# Fitting a minibinder to RuvC

The starting design is a helical, 91-residue minibinder that lays its first helix across the target, the crossover junction endodeoxyribonuclease RuvC. All structures and binding effects here are computed, not measured.

Target: MTRIIGLDPGMSKTGWAIIDMDERSNIEFLGSGTISTGNKLGMGERLHVIFEQLKKVISLYSPSEAAIEKIFVNKNPKSSLTLGYARGIVILVLEITELTMNEYDTNYVKKSITGNGHADKDQVIFMVKQIIKNLNIKCHHAADALAVAICHVYTKSSYFVR

Starting design: DSLLEHYRIDLSSAEGAIESLVPMMVLQRKVQHAVDDEDRRELDRIAERMNDYIMDIKKNGSVDEIREEVAEVLAEGIELLRRIERKARAQ

Modelled complex:
Amino acid sequence: MTRIIGLDPGMSKTGWAIIDMDERSNIEFLGSGTISTGNKLGMGERLHVIFEQLKKVISLYSPSEAAIEKIFVNKNPKSSLTLGYARGIVILVLEITELTMNEYDTNYVKKSITGNGHADKDQVIFMVKQIIKNLNIKCHHAADALAVAICHVYTKSSYFVR
Amino acid sequence: DSLLEHYRIDLSSAEGAIESLVPMMVLQRKVQHAVDDEDRRELDRIAERMNDYIMDIKKNGSVDEIREEVAEVLAEGIELLRRIERKARAQ
């Protein structure tokens, strides 16, 4: 039994999800949520909220592995930097809590779940809800975090172990 | 023992069709990294078609207009997983 935290970093909202994986890559959903920072807070204060709340989630669930989406620095330098700050805090928490970090491209996550690396959000969310029965996730950041966690399960699958 | 040991198909209703398609897709996703590149590409093509059919069925509330297409893609998925299983046993 391996416990995985999936993460979708963001300065305003950081999504997280916790799942357990068995040896047959069956998935049990344990919890999800969103760490929100108010836009009236200073940058340091917002990063502190992410740091402390993510530490609390990790303390509560005790995952052993982490899965996170890679980012692309592109045409919007300001939003790329802001995402980089939030992501840096998430990485620091993972290091401090001794979690193994695994990174996945957005298209790889989509392809892992749906077979199509260019699937739209509705297709990805539908498959996530089919993989996890009785799922009640309302925030797309938490859903994105769960998707990358599921991608990690499938990437590590040892279904045909000799 | 078999990838398909308890797998069942029911295309008589929209719900049955989804319950046939989804377990096939989940199984394909579980094995996608244990197969060669050619089989993985075929798994991905089949999964994409199955996803499109699932979205169609959800939108329309019915499988009636695409029942034959759904049956065909499920048969393709079954044959591919059987071939993958044979290759795995030969190694």
């Amino acid at each position: 039994m391996t416990r995985i935290i999936g993460l979708d970093p963001g300065m305003s909202k950081t999504g997280w999800a916790i799942i357990d994986m068995d040896e047959r890559s069956n998935i049990e959903f344990l919890g999800s949520g969103t760490i929100s920072t108010g836009n009236k807070l200073g940058m340091g204060e917002r990063l502190h909220v992410i740091f402390e709340q993510l530490k609390k989630v990790i303390s509560l669930y005790s995952p052993s592995e982490a899965a996170i989406e890679k980012i692309f620095v592109n045409k919007n330098p300001k939003s790329s930097l802001t995402l980089g700050y939030a992501r840096g805090i998430v990485i620091l928490v993972l290091e401090i809590t001794e979690l193994t970090m695994n990174e996945y491209d957005t298209n790889y996550v989509k392809k892992s779940i749906t077979g199509n690396g260019h699937a739209d959000k509705d297709q990805v969310i539908f498959m996530v809800k089919q993989i996890i029965k009785n799922l009640n996730i309302k925030c797309h950041h938490a859903a994105d975090a769960l998707a990358v966690a599921i991608c990690h399960v499938y990437t590590k699958s040892s279904y045909f172990v000799r | 023992d078999s990838l398909l040991e308890h797998y069942r198909i029911d295309l008589s209703s929209a719900e049955g069709a989804i319950e046939s398609l989804v377990p096939m897709m989940v199984l394909q996703r579980k094995v996608q990294h244990a197969v060669d590149d050619e089989d993985r590409r075929e798994l991905d093509r089949i999964a994409e078609r199955m996803n499109d059919y699932i979205m169609d069925i959800k939108k329309n509330g019915s499988v009636d207009e695409i029942r034959e297409e759904v049956a065909e893609v499920l048969a393709e998925g079954i044959e591919l997983l059987r071939r993958i299983e044979r290759k795995a046993r030969a190694q």

On binder helix 1, V22 and M25 meet the target around T114, F126, M127 and Q130, while R29, K30, Q32 and H33 supply hydrogen bonds. Helix 2 reaches target K111 and F126, and helix 3 rests against target F160.

## Trial 1: K30R, Q32M and Q91G

Problem: Tighter or looser binding after K30R, Q32M and Q91G?

Solution: Neither, really, in the prediction. R30 keeps most of the lysine's partners, M32 gives up a hydrogen bond to the backbone of target S112, and residue 91 has no lasting contact either way. The starting design remains the running best.

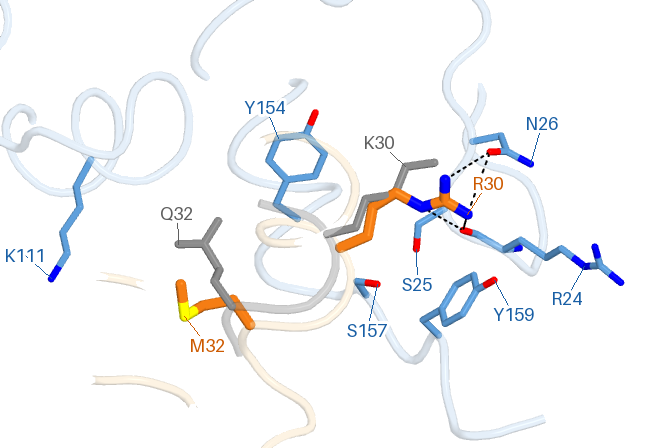
K30R and Q32M, old side chains gray and new ones orange, with target residues including R24, N26, K111 and Y154 in blue. Throughout, dashed lines are the polar contacts of just the one model drawn; the discussion ignores those that don't recur across predictions.

## Trial 2: M25H

Problem: What is the binding consequence of M25H?

Solution: Enhanced binding is predicted. On helix 1, histidine keeps methionine's contacts with target T114 and M127 and adds a hydrogen bond to the target backbone at I113. Gaining a polar anchor without sacrificing packing probably explains the benefit. M25H joins the running best.

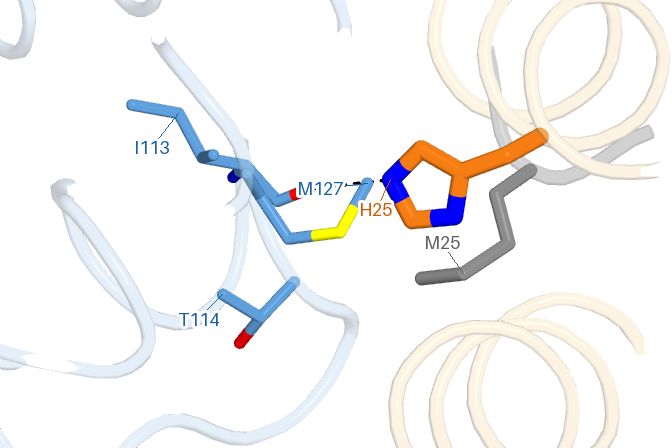
M25H beside target I113, T114 and M127.

## Trial 3: I84R

Problem: What happens to binding if we go with I84R?

Solution: Predicted binding gets weaker. In the running best, I84 on helix 3 has no stable target contact, and arginine only grazes target V161. The contacts do not explain the loss. I84 stays.

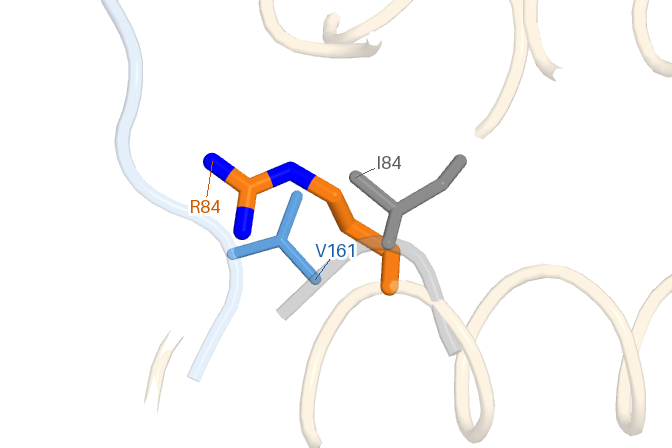
I84R near target V161.

## Trial 4: K30R

Problem: Tighter or looser after K30R alone?

Solution: Much looser, by computation. Arginine loses contact with target S25 and gains a backbone hydrogen bond to target S157. Meanwhile, binder H25 shifts its hydrogen bond from target I113 to T114. That disturbance may be the cost: trial 1 tolerates R30 without H25, though alongside other mutations. We keep K30.

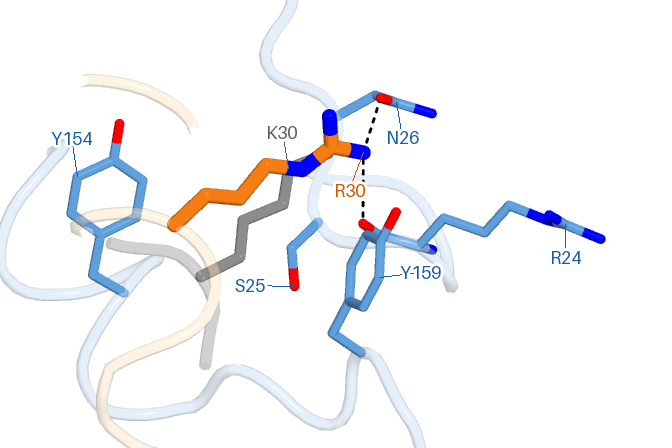
K30R with target R24, S25, N26, Y154 and Y159.

## Trial 5: H6D

Problem: How would you summarise the effect of H6D?

Solution: Essentially unaltered binding is expected. Neither residue at this loop position engages the target steadily, so the running best stands.

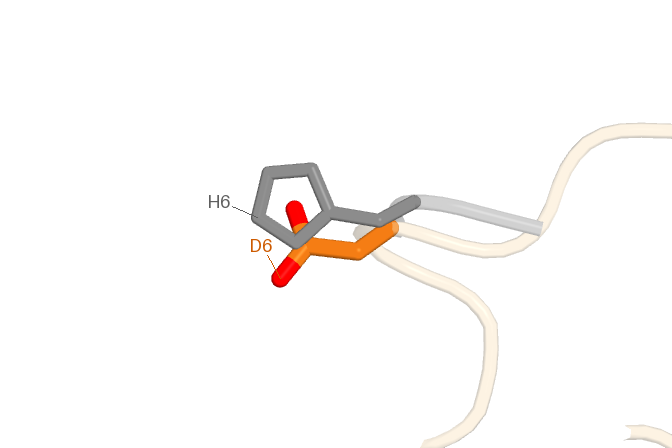
H6D, with no target residue close enough to draw.

## Trial 6: D44Y

Problem: What happens if we choose D44Y?

Solution: Modelled binding weakens. On helix 2, tyrosine lies against target K111 and G115 but cannot replace aspartate's salt bridge to that lysine. Binder H25 and R29 also lose their hydrogen bonds to target I113 and K111. The charge pair seems worth more than bulk, and D44 stays.

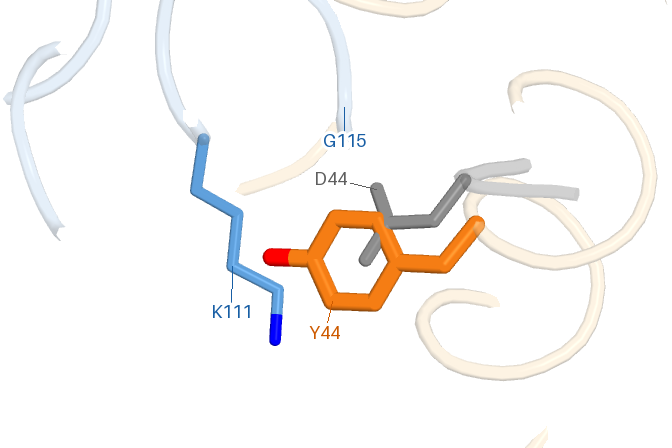
D44Y beside target K111 and G115.

## Trial 7: E19D, A34Q and E48G

Problem: Tighter or looser with E19D, A34Q and E48G together?

Solution: Tighter, the prediction says. Where alanine has no regular partner, Q34 on helix 1 hydrogen-bonds to the target loop at S157, Y159 and F160. An amide, both donor and acceptor, suits such exposed backbone. Binder D19 just brushes target K133, and G48 surrenders a hydrogen bond to target N116. Q34 is a plausible contributor, but no mutation is isolated here. All three carry forward.

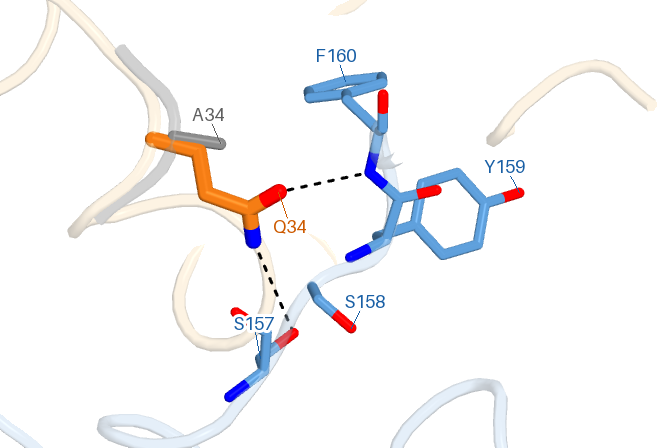
A34Q with target S157, S158, Y159 and F160.

## Trial 8: E85W

Problem: What does E85W mean for binding?

Solution: Reduced binding is predicted. Tryptophan on helix 3 turns a glancing contact with target F160 into fuller packing, but binder D1 loses a salt bridge to target R24, and binder H25 its bond to target I113. Those losses may outweigh the gain. E85 remains.

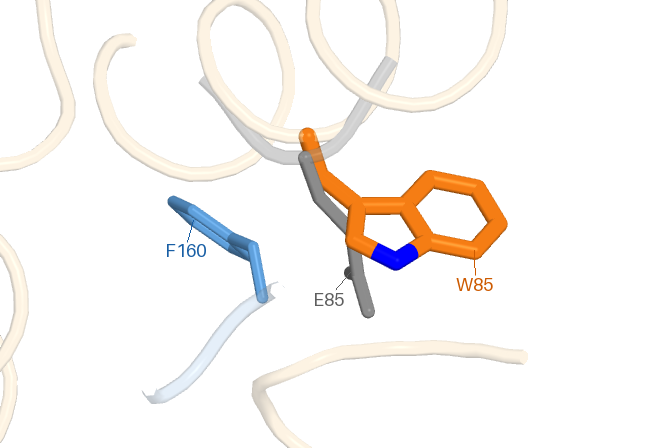
E85W beside target F160.

## Trial 9: Q32Y

Problem: What happens to binding with Q32Y?

Solution: It improves in the model. Glutamine hydrogen-bonds to the backbone of target S112, whereas tyrosine bonds to target K111. Further along helix 1, binder I18 now meets target F126 and Q130, and binder V22 meets target M127, suggesting a better-seated helix despite some lost contacts. Q32Y enters the running best.

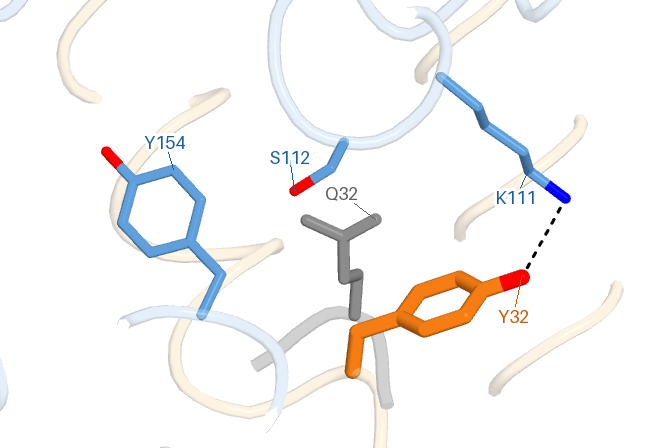
Q32Y with target K111, S112 and Y154.

## Trial 10: V22Q

Problem: Tighter or looser after V22Q?

Solution: Far looser, as predicted. Valine nestles against target M127 and Q130, a site that may need a compact, nonpolar residue. The glutamine variant cannot be placed reliably on the target, so we have no new contacts to interpret. V22 stays.

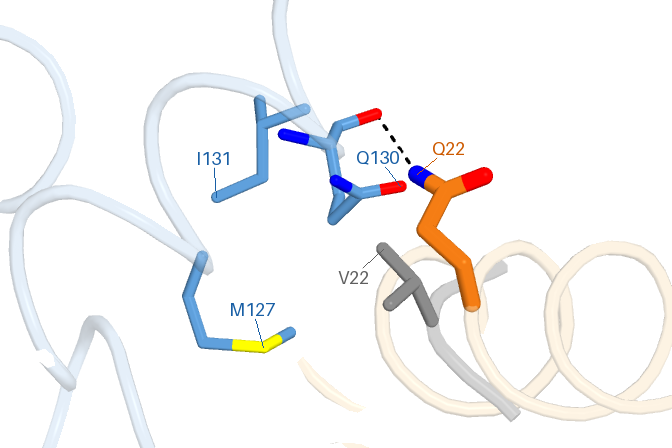
V22Q with target M127, Q130 and I131.

## Trial 11: V22R, Q34F and K58N

Problem: What is the combined consequence of V22R, Q34F and K58N?

Solution: Greatly reduced binding is expected. R22 brings positive charge close to target K133, and the F34 side chain cannot hydrogen-bond to the target backbone at Y159 and F160. N58 still contacts target F126. Repulsion and lost bonds may both matter, but we cannot divide the blame. None is kept.

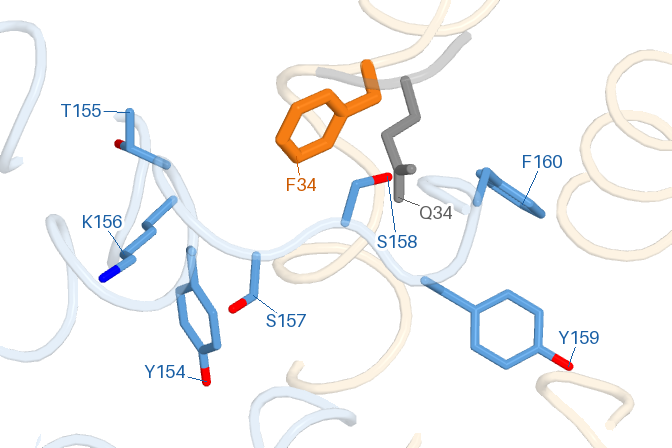
Q34F beside the target stretch from Y154 to F160.

## Trial 12: I84V

Problem: What happens if we go with I84V?

Solution: Nothing, really; predicted binding is roughly unchanged. I84 by now leans on target F160, and the smaller, similarly nonpolar valine does too. The running best keeps isoleucine.

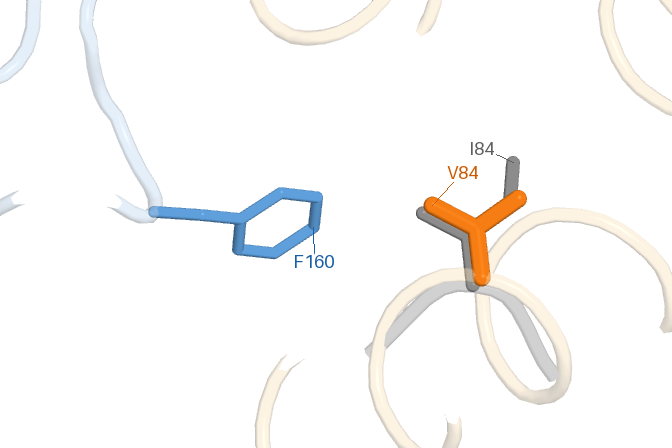
I84V beside target F160.

## Trial 13: H25Q

Problem: Tighter or looser following H25Q?

Solution: Looser, by computation. Histidine here hydrogen-bonds to the target backbone at S112 and I113 and fits against I113, T114 and M127. Glutamine bonds to target T114 instead and retains only the M127 packing. The ring's shape apparently matters as well as its polarity, and H25 stays.

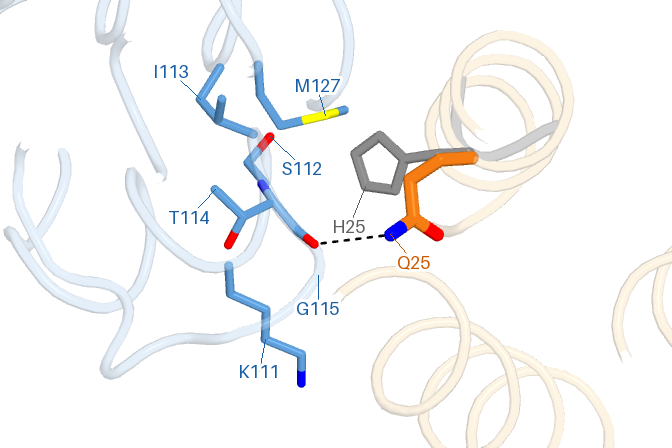
H25Q with target residues including S112, I113, T114 and M127.

## Trial 14: E85S

Problem: How would you sum up E85S?

Solution: Reduced binding is predicted. Both side chains merely skim target F160, though binder I18 loses contact with target F126. With larger and smaller replacements both faring worse, glutamate's charge may matter, but the contacts do not show how. E85 is retained.

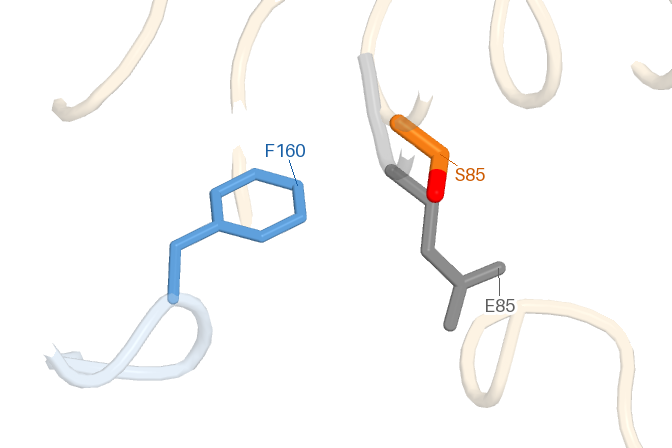
E85S near target F160.

## Trial 15: H33N

Problem: What happens to binding with H33N?

Solution: It stays about the same in the model. Asparagine preserves the hydrogen bond to target Y108 and trades packing against target Y108 and T155 for a bond to the T155 backbone, perhaps an even exchange. H33 stays.

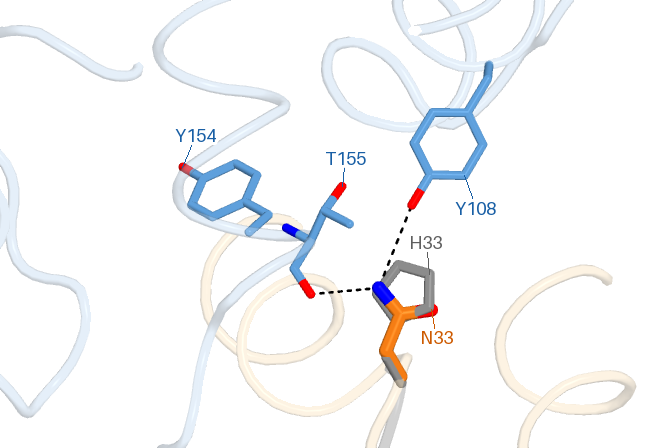
H33N with target Y108, Y154 and T155.

## What RuvC wants from a binder

The overall best is the trial 9 design, carrying E19D, M25H, Q32Y, A34Q and E48G. Its predicted binding is far better than the starting design's, and its interface is modelled with confidence.

Final design: DSLLEHYRIDLSSAEGAIDSLVPMHVLQRKVYHQVDDEDRRELDRIAGRMNDYIMDIKKNGSVDEIREEVAEVLAEGIELLRRIERKARAQ

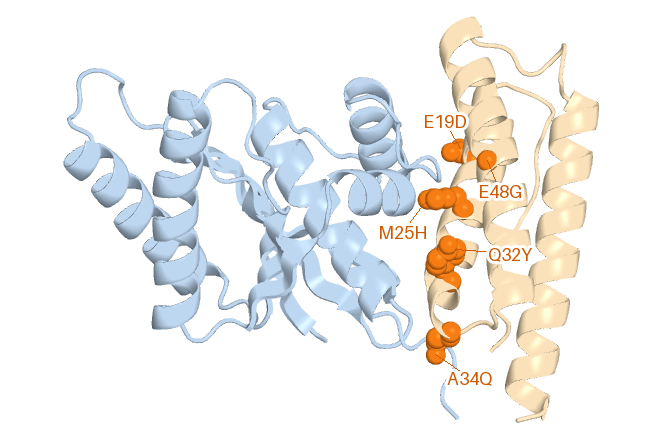
The final complex, target pale blue and binder pale orange, with mutated side chains as orange spheres.

The predictions favor a first helix that combines close packing with hydrogen bonds to the target's backbone. That means compact, nonpolar V22 against target M127 and Q130, the H25 ring at target S112 and I113, and Y32 reaching target K111. They also favor lysine at binder position 30 and, less certainly, the Q34 amide along the target loop at Y159 and F160.

In support, they favor acidic D44 opposite target K111 and glutamate at binder position 85. Binder position 33 accepts histidine or asparagine, and 84 accepts isoleucine or valine.

The predictions argue against long polar or positive side chains at binder position 22, arginine at 84, and trading the D44 salt bridge for bulk. Above all, watch the whole interface: several mutations that weaken predicted binding also break the bond from binder H25 to target I113, even from another helix.